Designing a nanobody against an ECF sigma factor

The target is an RNA polymerase sigma-70 factor of the ECF subfamily from Actinomycetota, possibly just one domain of it. Sigma factors direct RNA polymerase to promoters.

Target sequence: MVGEALEAQERFCAAAWPRLVGAMAHYCGDVHVAEELVQEALLRACRRWSHVSTLESPEGWTYRVAVNLANSAWRRRRAQRRARERHGPSGTVVDPDPVEDQLWVRSALRELSVEQREAVILRYLLDLSAEQAADVLGTTPGAVRARTHRAVERLRSQLRPSSVTTEEISDGQ

The site is mostly helical, mixing hydrophobic side chains with charged and polar ones. The binder is a nanobody with three variable loops, CDR1 to CDR3, on a framework.

Starting nanobody: QVQLVESGGGLVQAGGSLRLSCAASGSGFNFWGMGWYRQAPGKQRELVAAIFLDEILIYADSVKGRFTLSRDNAKNTVYLQMNSLKPEDTAVYYCNVNNFYQYWGQGTQVTVSS

The two are predicted to dock like this:
Amino acid sequence: MVGEALEAQERFCAAAWPRLVGAMAHYCGDVHVAEELVQEALLRACRRWSHVSTLESPEGWTYRVAVNLANSAWRRRRAQRRARERHGPSGTVVDPDPVEDQLWVRSALRELSVEQREAVILRYLLDLSAEQAADVLGTTPGAVRARTHRAVERLRSQLRPSSVTTEEISDGQ
Amino acid sequence: QVQLVESGGGLVQAGGSLRLSCAASGSGFNFWGMGWYRQAPGKQRELVAAIFLDEILIYADSVKGRFTLSRDNAKNTVYLQMNSLKPEDTAVYYCNVNNFYQYWGQGTQVTVSS
Repeated sequence: MVGEALEAQERFCAAAWPRLVGAMAHYCGDVHVAEELVQEALLRACRRWSHVSTLESPEGWTYRVAVNLANSAWRRRRAQRRARERHGPSGTVVDPDPVEDQLWVRSALRELSVEQREAVILRYLLDLSAEQAADVLGTTPGAVRARTHRAVERLRSQLRPSSVTTEEISDGQ
Repeated sequence: QVQLVESGGGLVQAGGSLRLSCAASGSGFNFWGMGWYRQAPGKQRELVAAIFLDEILIYADSVKGRFTLSRDNAKNTVYLQMNSLKPEDTAVYYCNVNNFYQYWGQGTQVTVSS
């Protein structure tokens, strides 16, 4: 009994960690912050494992906990940044500075609304059904499907080869 | 921690075919994008083919119709089937996978002799 529950909890945490970190990095824009938030969210899932393990999506529950933690931390950091900006150098949100290839991915995902981005995260990165994602987001499966469709179509239009030439434009009259 | 294992490069005559594969291991992540870039000597690295969100396929114009990208959904593996190879395809081909970290393979040489 205890050994079986501990094994299930360990399997959950091992499988959920990389998926939740990816999801939260997209949500908050910083992979290292995402790791900290997911670590705390997983600890909370472990403390409440008897309840969390009975949910349709323990991973979805844990994602919501991490989002709530991020929103609290983001609100506190925004207040601190405003105070610093009155007395220090002009501040902007500093993105992690990867190679150029990460810039095109970030640009494409940035064009999505928060709702579309979360729908894509839950459906494609966490492999949740529309029904499970709707439960996590507090909305309907129809809304999730619609957000997902619009997000994919927007991404498809943005992720085109850069080989389009200006000659095609100059033929227009 | 992610490890990429690339295979399938080599020397081939023009008109020939090669199949590249890239397996990501040591991770339980779903990757947002997987694909291939290439870099010829003295040129910038360029996108060859990629798949994004398992639904959006992107090909460079220079390889459309000749190269086919596929992904094994049961594994974190991406394949590049390269047909009708030309000397201009000679380059080092790099596997690229990403979630919020970006991971590159060590590169595999493809040489197409005329």

Residues are numbered sequentially along each chain, not by an antibody scheme, and all changes are in the binder. Every structure and binding outcome here is computed, and none has been measured.

1. What does G33L+F52L, in CDR1 and CDR2, do to the starting design?

Result: It is predicted to improve binding. G33 had no lasting contact, whereas L33 rests against target W104 and V105. L52 only grazes target L155 and L159, which F52 lay against along with target W104. The binder shifts, bringing its I58 onto that tryptophan. The new hydrophobic contacts may outweigh those lost, though neither change is tested alone. This mutant becomes the best design so far.

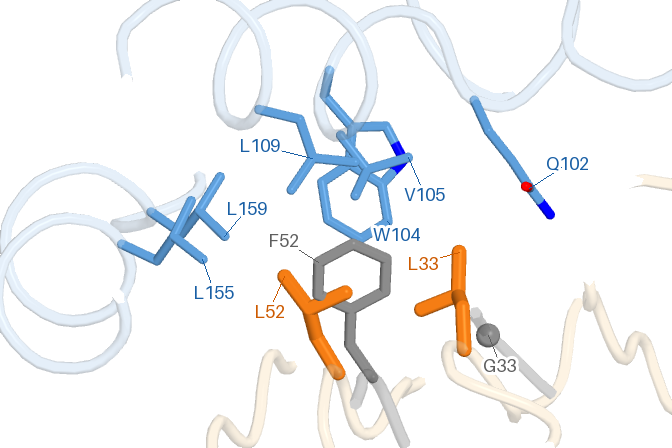
G33L+F52L near target W104, V105, L155 and L159, with old side chains in gray, new ones in orange and target residues in blue. Throughout, dashed lines are the polar contacts of just the one model drawn; the text counts only contacts that most of the models share.

2. How does I58T+F100L, in CDR2 and CDR3, compare with the best design so far?

Result: The pair is predicted to impair binding. T58 keeps target L159 and reaches P161 but leaves the target's W104. F100 covered target V21, G22, A25 and V31; L100 retains G22 and A25 and adds a backbone hydrogen bond to target R106. As the binder moves, its E55 loses a salt bridge to target R156. Reduced hydrophobic coverage and the broken bridge are plausible causes.

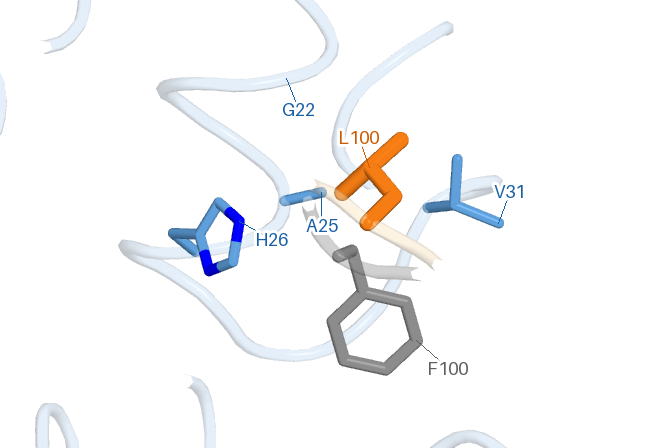
F100L near target G22, A25, H26 and V31, with the old binder overlaid on the new pose.

3. What follows from N98M+F100V, both in CDR3?

Result: Binding is predicted to be impaired. M98 trades a hydrogen bond to target Q102 for contact with target V105, and V100 reaches only target G22. In the adjusted pose, binder W32 and L33 both leave target V105, and the E55 bridge to target R156 breaks. Valine seems too short to cover the helix surface as phenylalanine did.

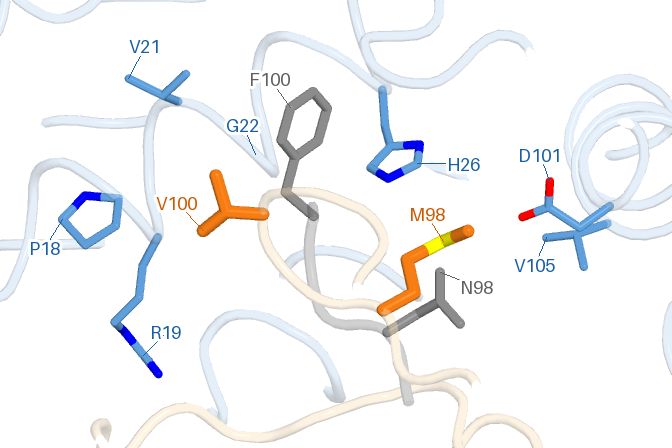
N98M+F100V near target V21, G22, H26 and V105.

4. How does L33Y+E55R+N99Y+Y101K fare, with changes in all three loops?

Result: This mutant is predicted to impair binding greatly. The binder adopts a different pose, with Y33 against target L159 instead of W104 and V105. E55 had bonded to target Y124 and R156; R55 lies against Y124 and pairs with target D127. Y99 and K101 lose the light contacts their predecessors made. Reversing the charge near target R156 and enlarging binder residue 33 may both disfavor the earlier arrangement.

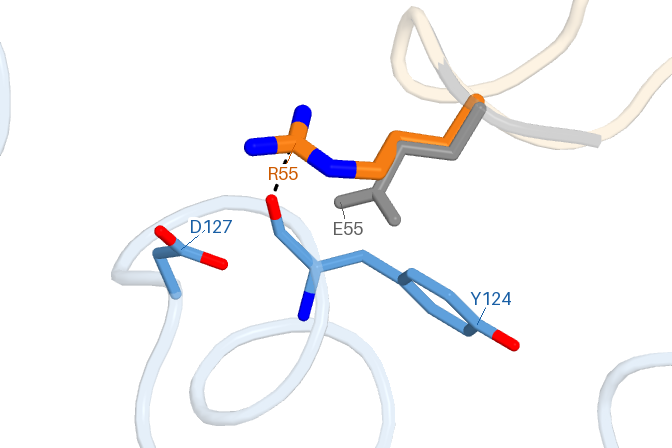
E55R near target Y124 and D127, with the old binder overlaid on the new pose.

5. What is the effect of L33E+L53G+F100Y, one change in each loop?

Result: The model predicts a severe impairment of binding. It cannot place the binder reliably, so the new contacts are unknown. Previously L33 met target W104 and V105, L53 met target V120 and Y124, and F100 covered the helix around target G22. Adding a charge, removing a side chain and adding a hydroxyl could each disturb these largely nonpolar contacts.

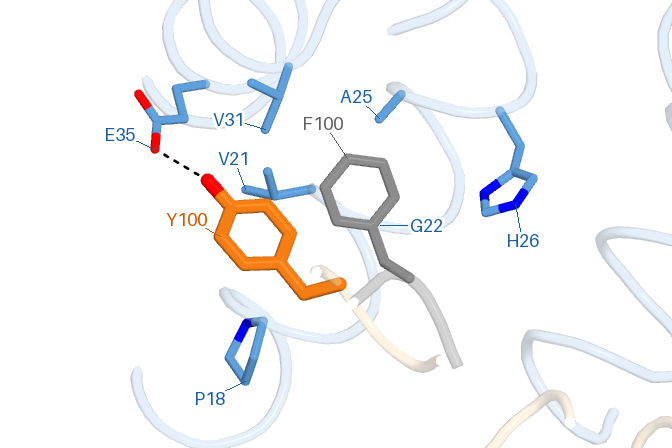
F100Y near target V21, G22, A25 and V31.

6. What happens with G28P+L53I+F100M+Q102S, spread over the three loops?

Result: Together they are predicted to impair binding. P28, like the glycine, only brushes the target. I53 keeps target Y124 but loses V120, while M100 keeps target V21 and G22 but loses A25 and V31. Binder S102 gives up a hydrogen bond to target Q102. The binder also shifts and loses its bridge to target R156, so several small losses probably add up.

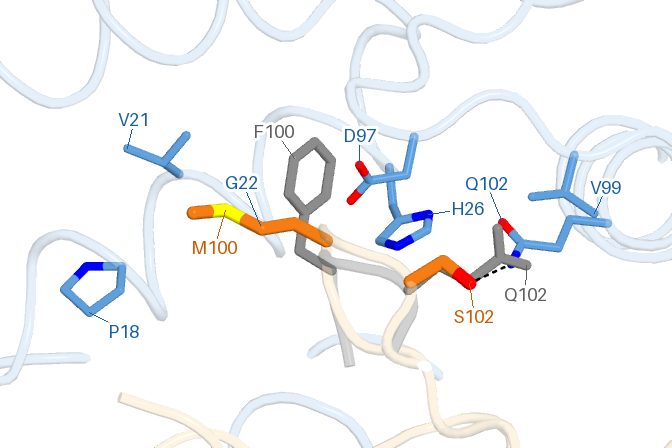
F100M+Q102S near target V21, G22, V99 and Q102.

7. How does the binder respond to F29Y+N30R+L33G, all in CDR1?

Result: Impaired binding is predicted. Y29 moves from target R19 to P18, V21 and G22 as the binder resettles. R30 turns faint contacts into a salt bridge with target D127 and a hydrogen bond to the backbone of target Y124. G33, however, loses target W104 and V105. The polar gains apparently do not make up for the missing leucine.

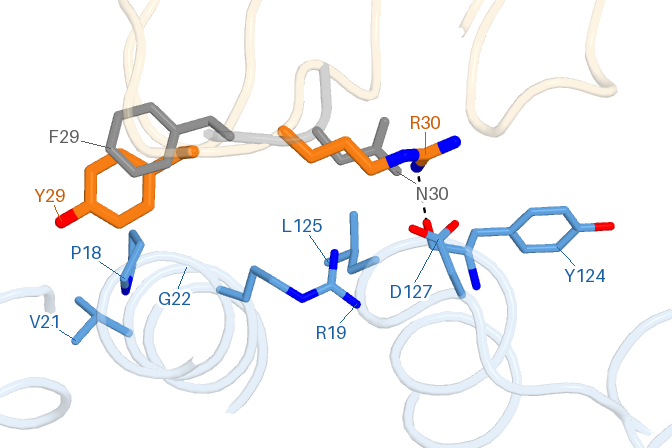
F29Y+N30R near target P18, G22, Y124 and D127, with the old binder overlaid on the new pose.

8. What comes of F29S+N98E+Q102N, in CDR1 and CDR3?

Result: These changes are predicted to improve binding. S29 lets go of target R19. E98 hydrogen-bonds to target H26 instead of Q102, and binder N102 still touches target Q102 without the earlier hydrogen bond. Binder W32 and L33 leave target V105, but W32 gains target V120, I121 and Y124. Better seating of this tryptophan may explain the gain, though no single change can be credited. This mutant is now the best design so far.

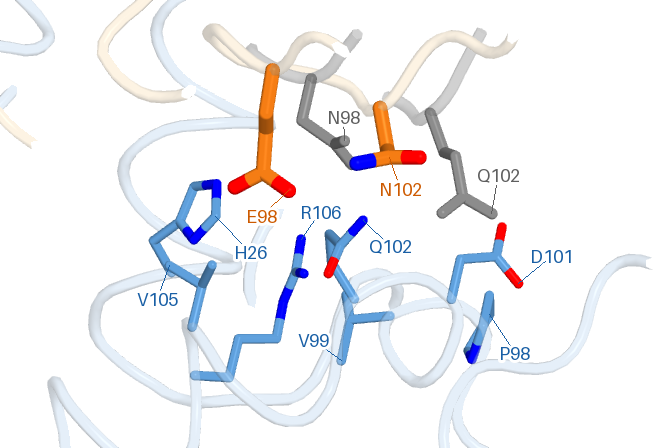
N98E+Q102N near target H26, Q102, V105 and R106.

9. Does M34A+D54E+I58K+Y101G, bordering CDR1 and within CDR2 and CDR3, help or hurt?

Result: An improvement in binding is predicted. Positions 34 and 54 make no lasting target contact before or after. K58 keeps the isoleucine's contacts with target W104 and L159, presumably through its hydrocarbon stem, while G101 abandons target P18. The binder shifts, L33 and L52 gain target V105, and framework R45 forms a salt bridge with target D101. Any benefit appears to come indirectly, through this repositioning. The mutant takes over as the best design so far.

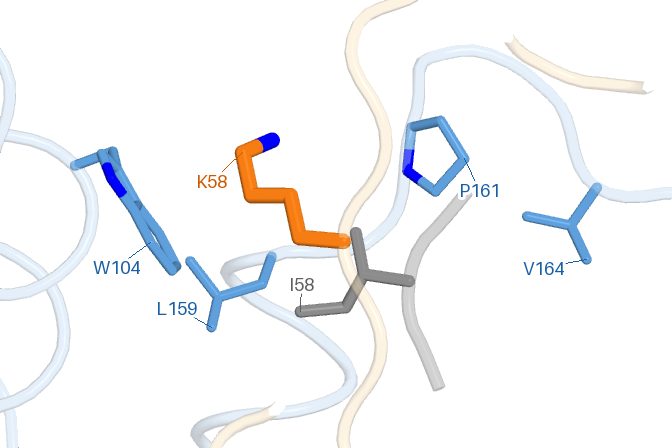
I58K near target W104, L159, P161 and V164.

10. What does L33A+L52I+N99D+F100T do across the three loops?

Result: It is predicted to impair binding sharply. A33 keeps target V105 but loses W104, and I52 exchanges target L155 for W104. D99 loses a backbone hydrogen bond to target H26. F100 had come to span target R19, G22, L125 and L126, whereas T100 reaches only R19. With the binder displaced, W32 also leaves target V120 and I121. The smaller side chains probably leave hydrophobic surface unfilled.

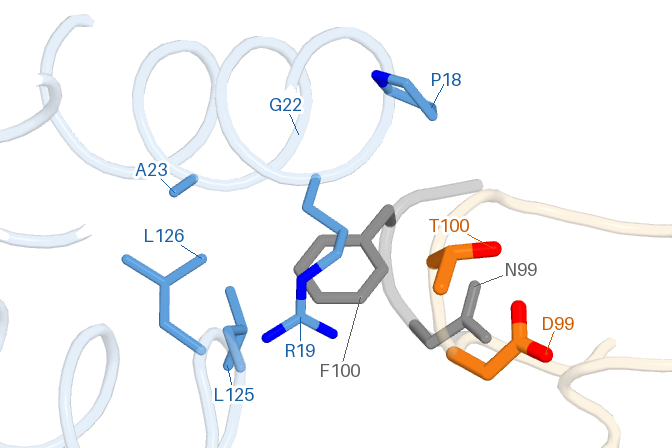
N99D+F100T near target R19, G22, L125 and L126.

11. How does A50P+K58R, at the two ends of CDR2, turn out?

Result: Binding is predicted to be heavily impaired. P50 loses the alanine's contact with target W104, and R58 only skims target W104 and L159. Binder Y37 loses its hydrogen bond to the same tryptophan, and R45 its bridge to target D101. Proline may distort the binder's strand, or arginine's broad tip may fit poorly; the pair cannot separate these explanations.

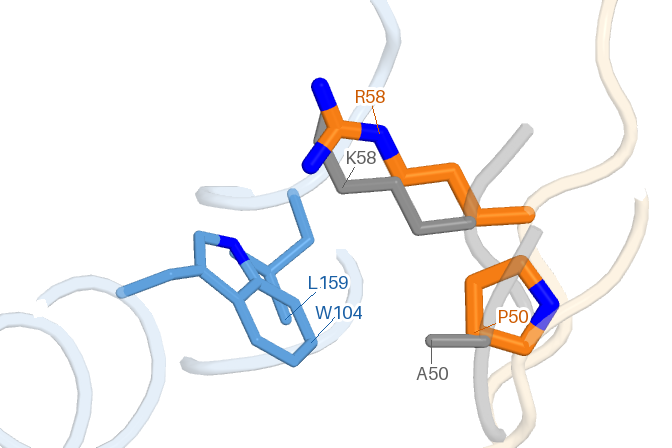
A50P+K58R near target W104 and L159.

12. What is the outcome of W32Y+L33R+L53I+E98G, involving all three loops?

Result: The set is predicted to impair binding severely. In a shifted pose, Y32 hydrogen-bonds to target H26 and keeps Y124 and L125 but misses V120 and I121. R33 turns from target W104 and V105 toward Q102, and I53 loses target L155. G98 forfeits contact with target H26 and the salt bridge E98 had formed with target R106. New hydrogen bonds seem a poor trade for these losses.

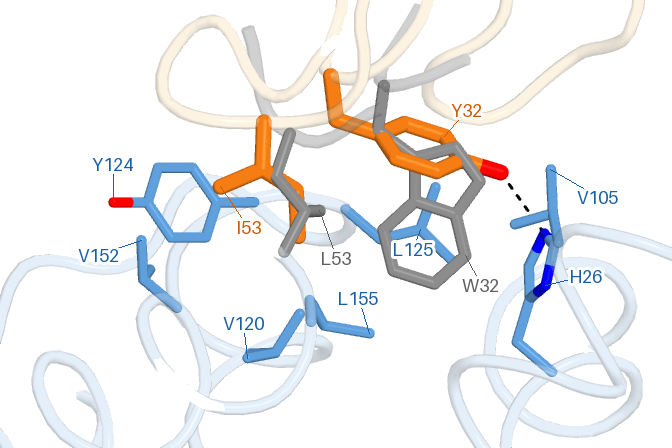
W32Y+L53I near target H26, V120, Y124, L125 and L155.

13. What about E55L+I56T+E98Q+F100P, in CDR2 and CDR3?

Result: A large impairment of binding is predicted. L55 keeps target V152 but loses its bonds to R156. I56 lay along target V152, L155, R156 and L159, while T56 retains just L159. Q98 contacts target H26 and L125 but cannot form the salt bridge to R106, and P100 holds only target R19. The binder shifts, probably reflecting the loss of both charge pairing and hydrophobic bulk.

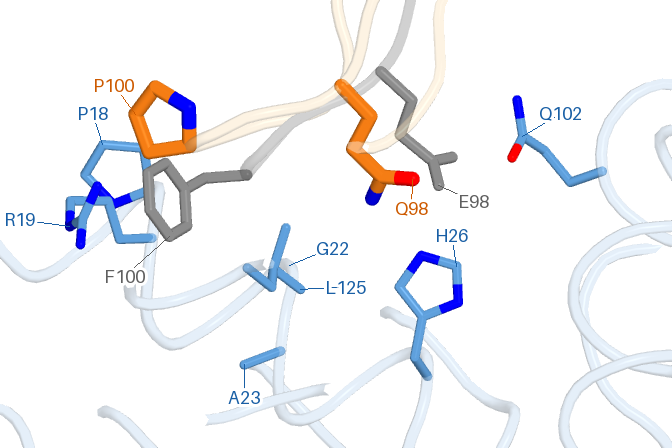
E98Q+F100P near target R19, G22, H26 and L125.

14. How does L53I+K58M+F100H+N102S, in CDR2 and CDR3, compare?

Result: It is predicted to impair binding substantially. I53 keeps target Y124 but swaps V120 and L155 for V152, while M58 preserves the lysine's contacts. H100 meets only target R19, and binder S102 loses the hydrogen bond N102 had made with target Q102. Binder W32 also slips off target V120 and I121. A smaller, more polar ring seems a poor substitute for phenylalanine, although the other changes may contribute.

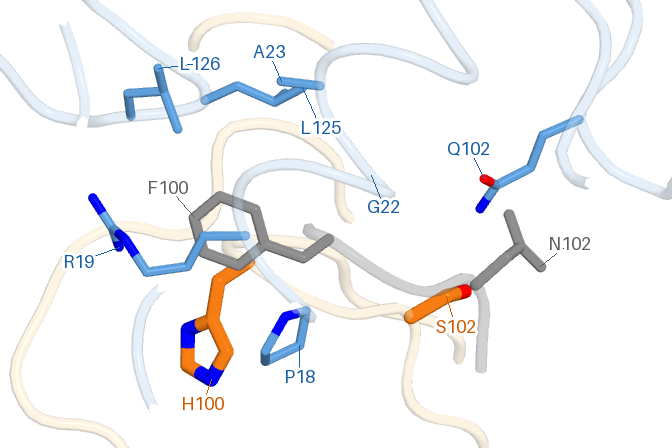
F100H+N102S near target R19, G22, Q102, L125 and L126.

15. What does L52F+E98Q+N102Q do in CDR2 and CDR3?

Result: The combination is predicted to impair binding. F52 adds target W104, L109 and L159 to the leucine's V105 and L155, and binder Q102 keeps the hydrogen bond to target Q102. But Q98 loses the bridge to target R106, W32 leaves target V120 and I121, and L33 leaves target V105. The larger ring may crowd its neighbors, or the lost charge may matter more.

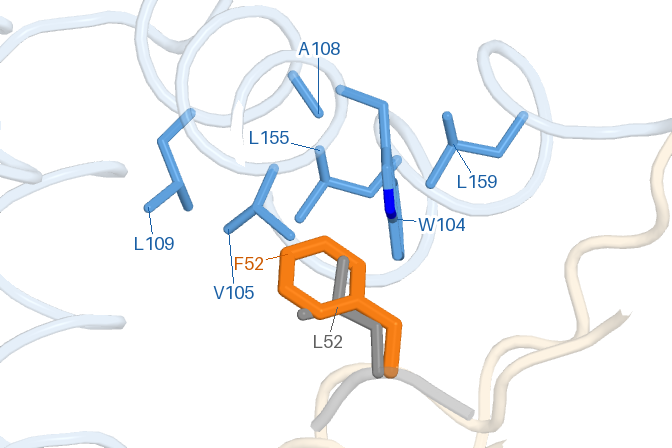
L52F near target W104, V105, L109, L155 and L159.

The best design overall is mutant 9, which also carries the changes from mutants 1 and 8. Its interface is modelled with confidence, and it is predicted to bind far better than the starting nanobody.

Final nanobody: QVQLVESGGGLVQAGGSLRLSCAASGSGSNFWLAGWYRQAPGKQRELVAAILLEEILKYADSVKGRFTLSRDNAKNTVYLQMNSLKPEDTAVYYCNVENFGNYWGQGTQVTVSS

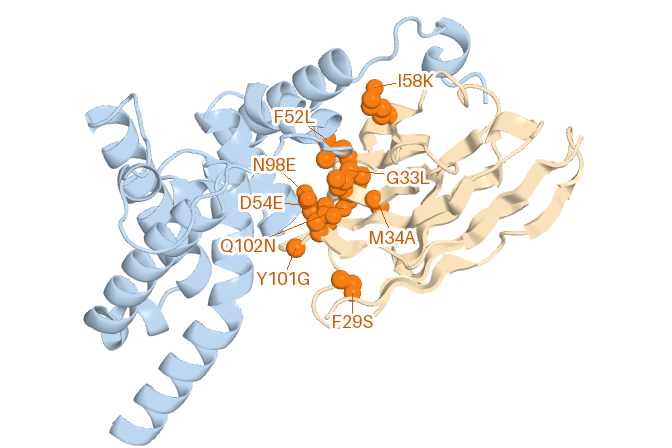
The final complex, with the target in pale blue, the binder in pale orange and side chains that differ from the start as orange spheres.

The predictions favor a hydrophobic center with polar contacts around it, though changes always came in groups and single-position preferences remain inferences. Binder W32 supplies a large ring for target V120, I121, Y124 and L125, and F100 another for target R19, G22, L125 and L126. Medium aliphatic side chains suit the rest: L33 against target W104 and V105, and L52, L53 and I56 around target L155. Binder A50 and the stem of K58 also flank target W104, which hydrogen-bonds to binder Y37.

Around this center, the predictions favor acidic side chains at binder 55 and 98 for target R156 and R106, arginine at binder 45 for target D101, and an amide at binder 102 for target Q102. They disfavor combinations that replace F100, L33 or L53, remove either acid, put proline at binder 50, or draw W32 away from target V120 and I121.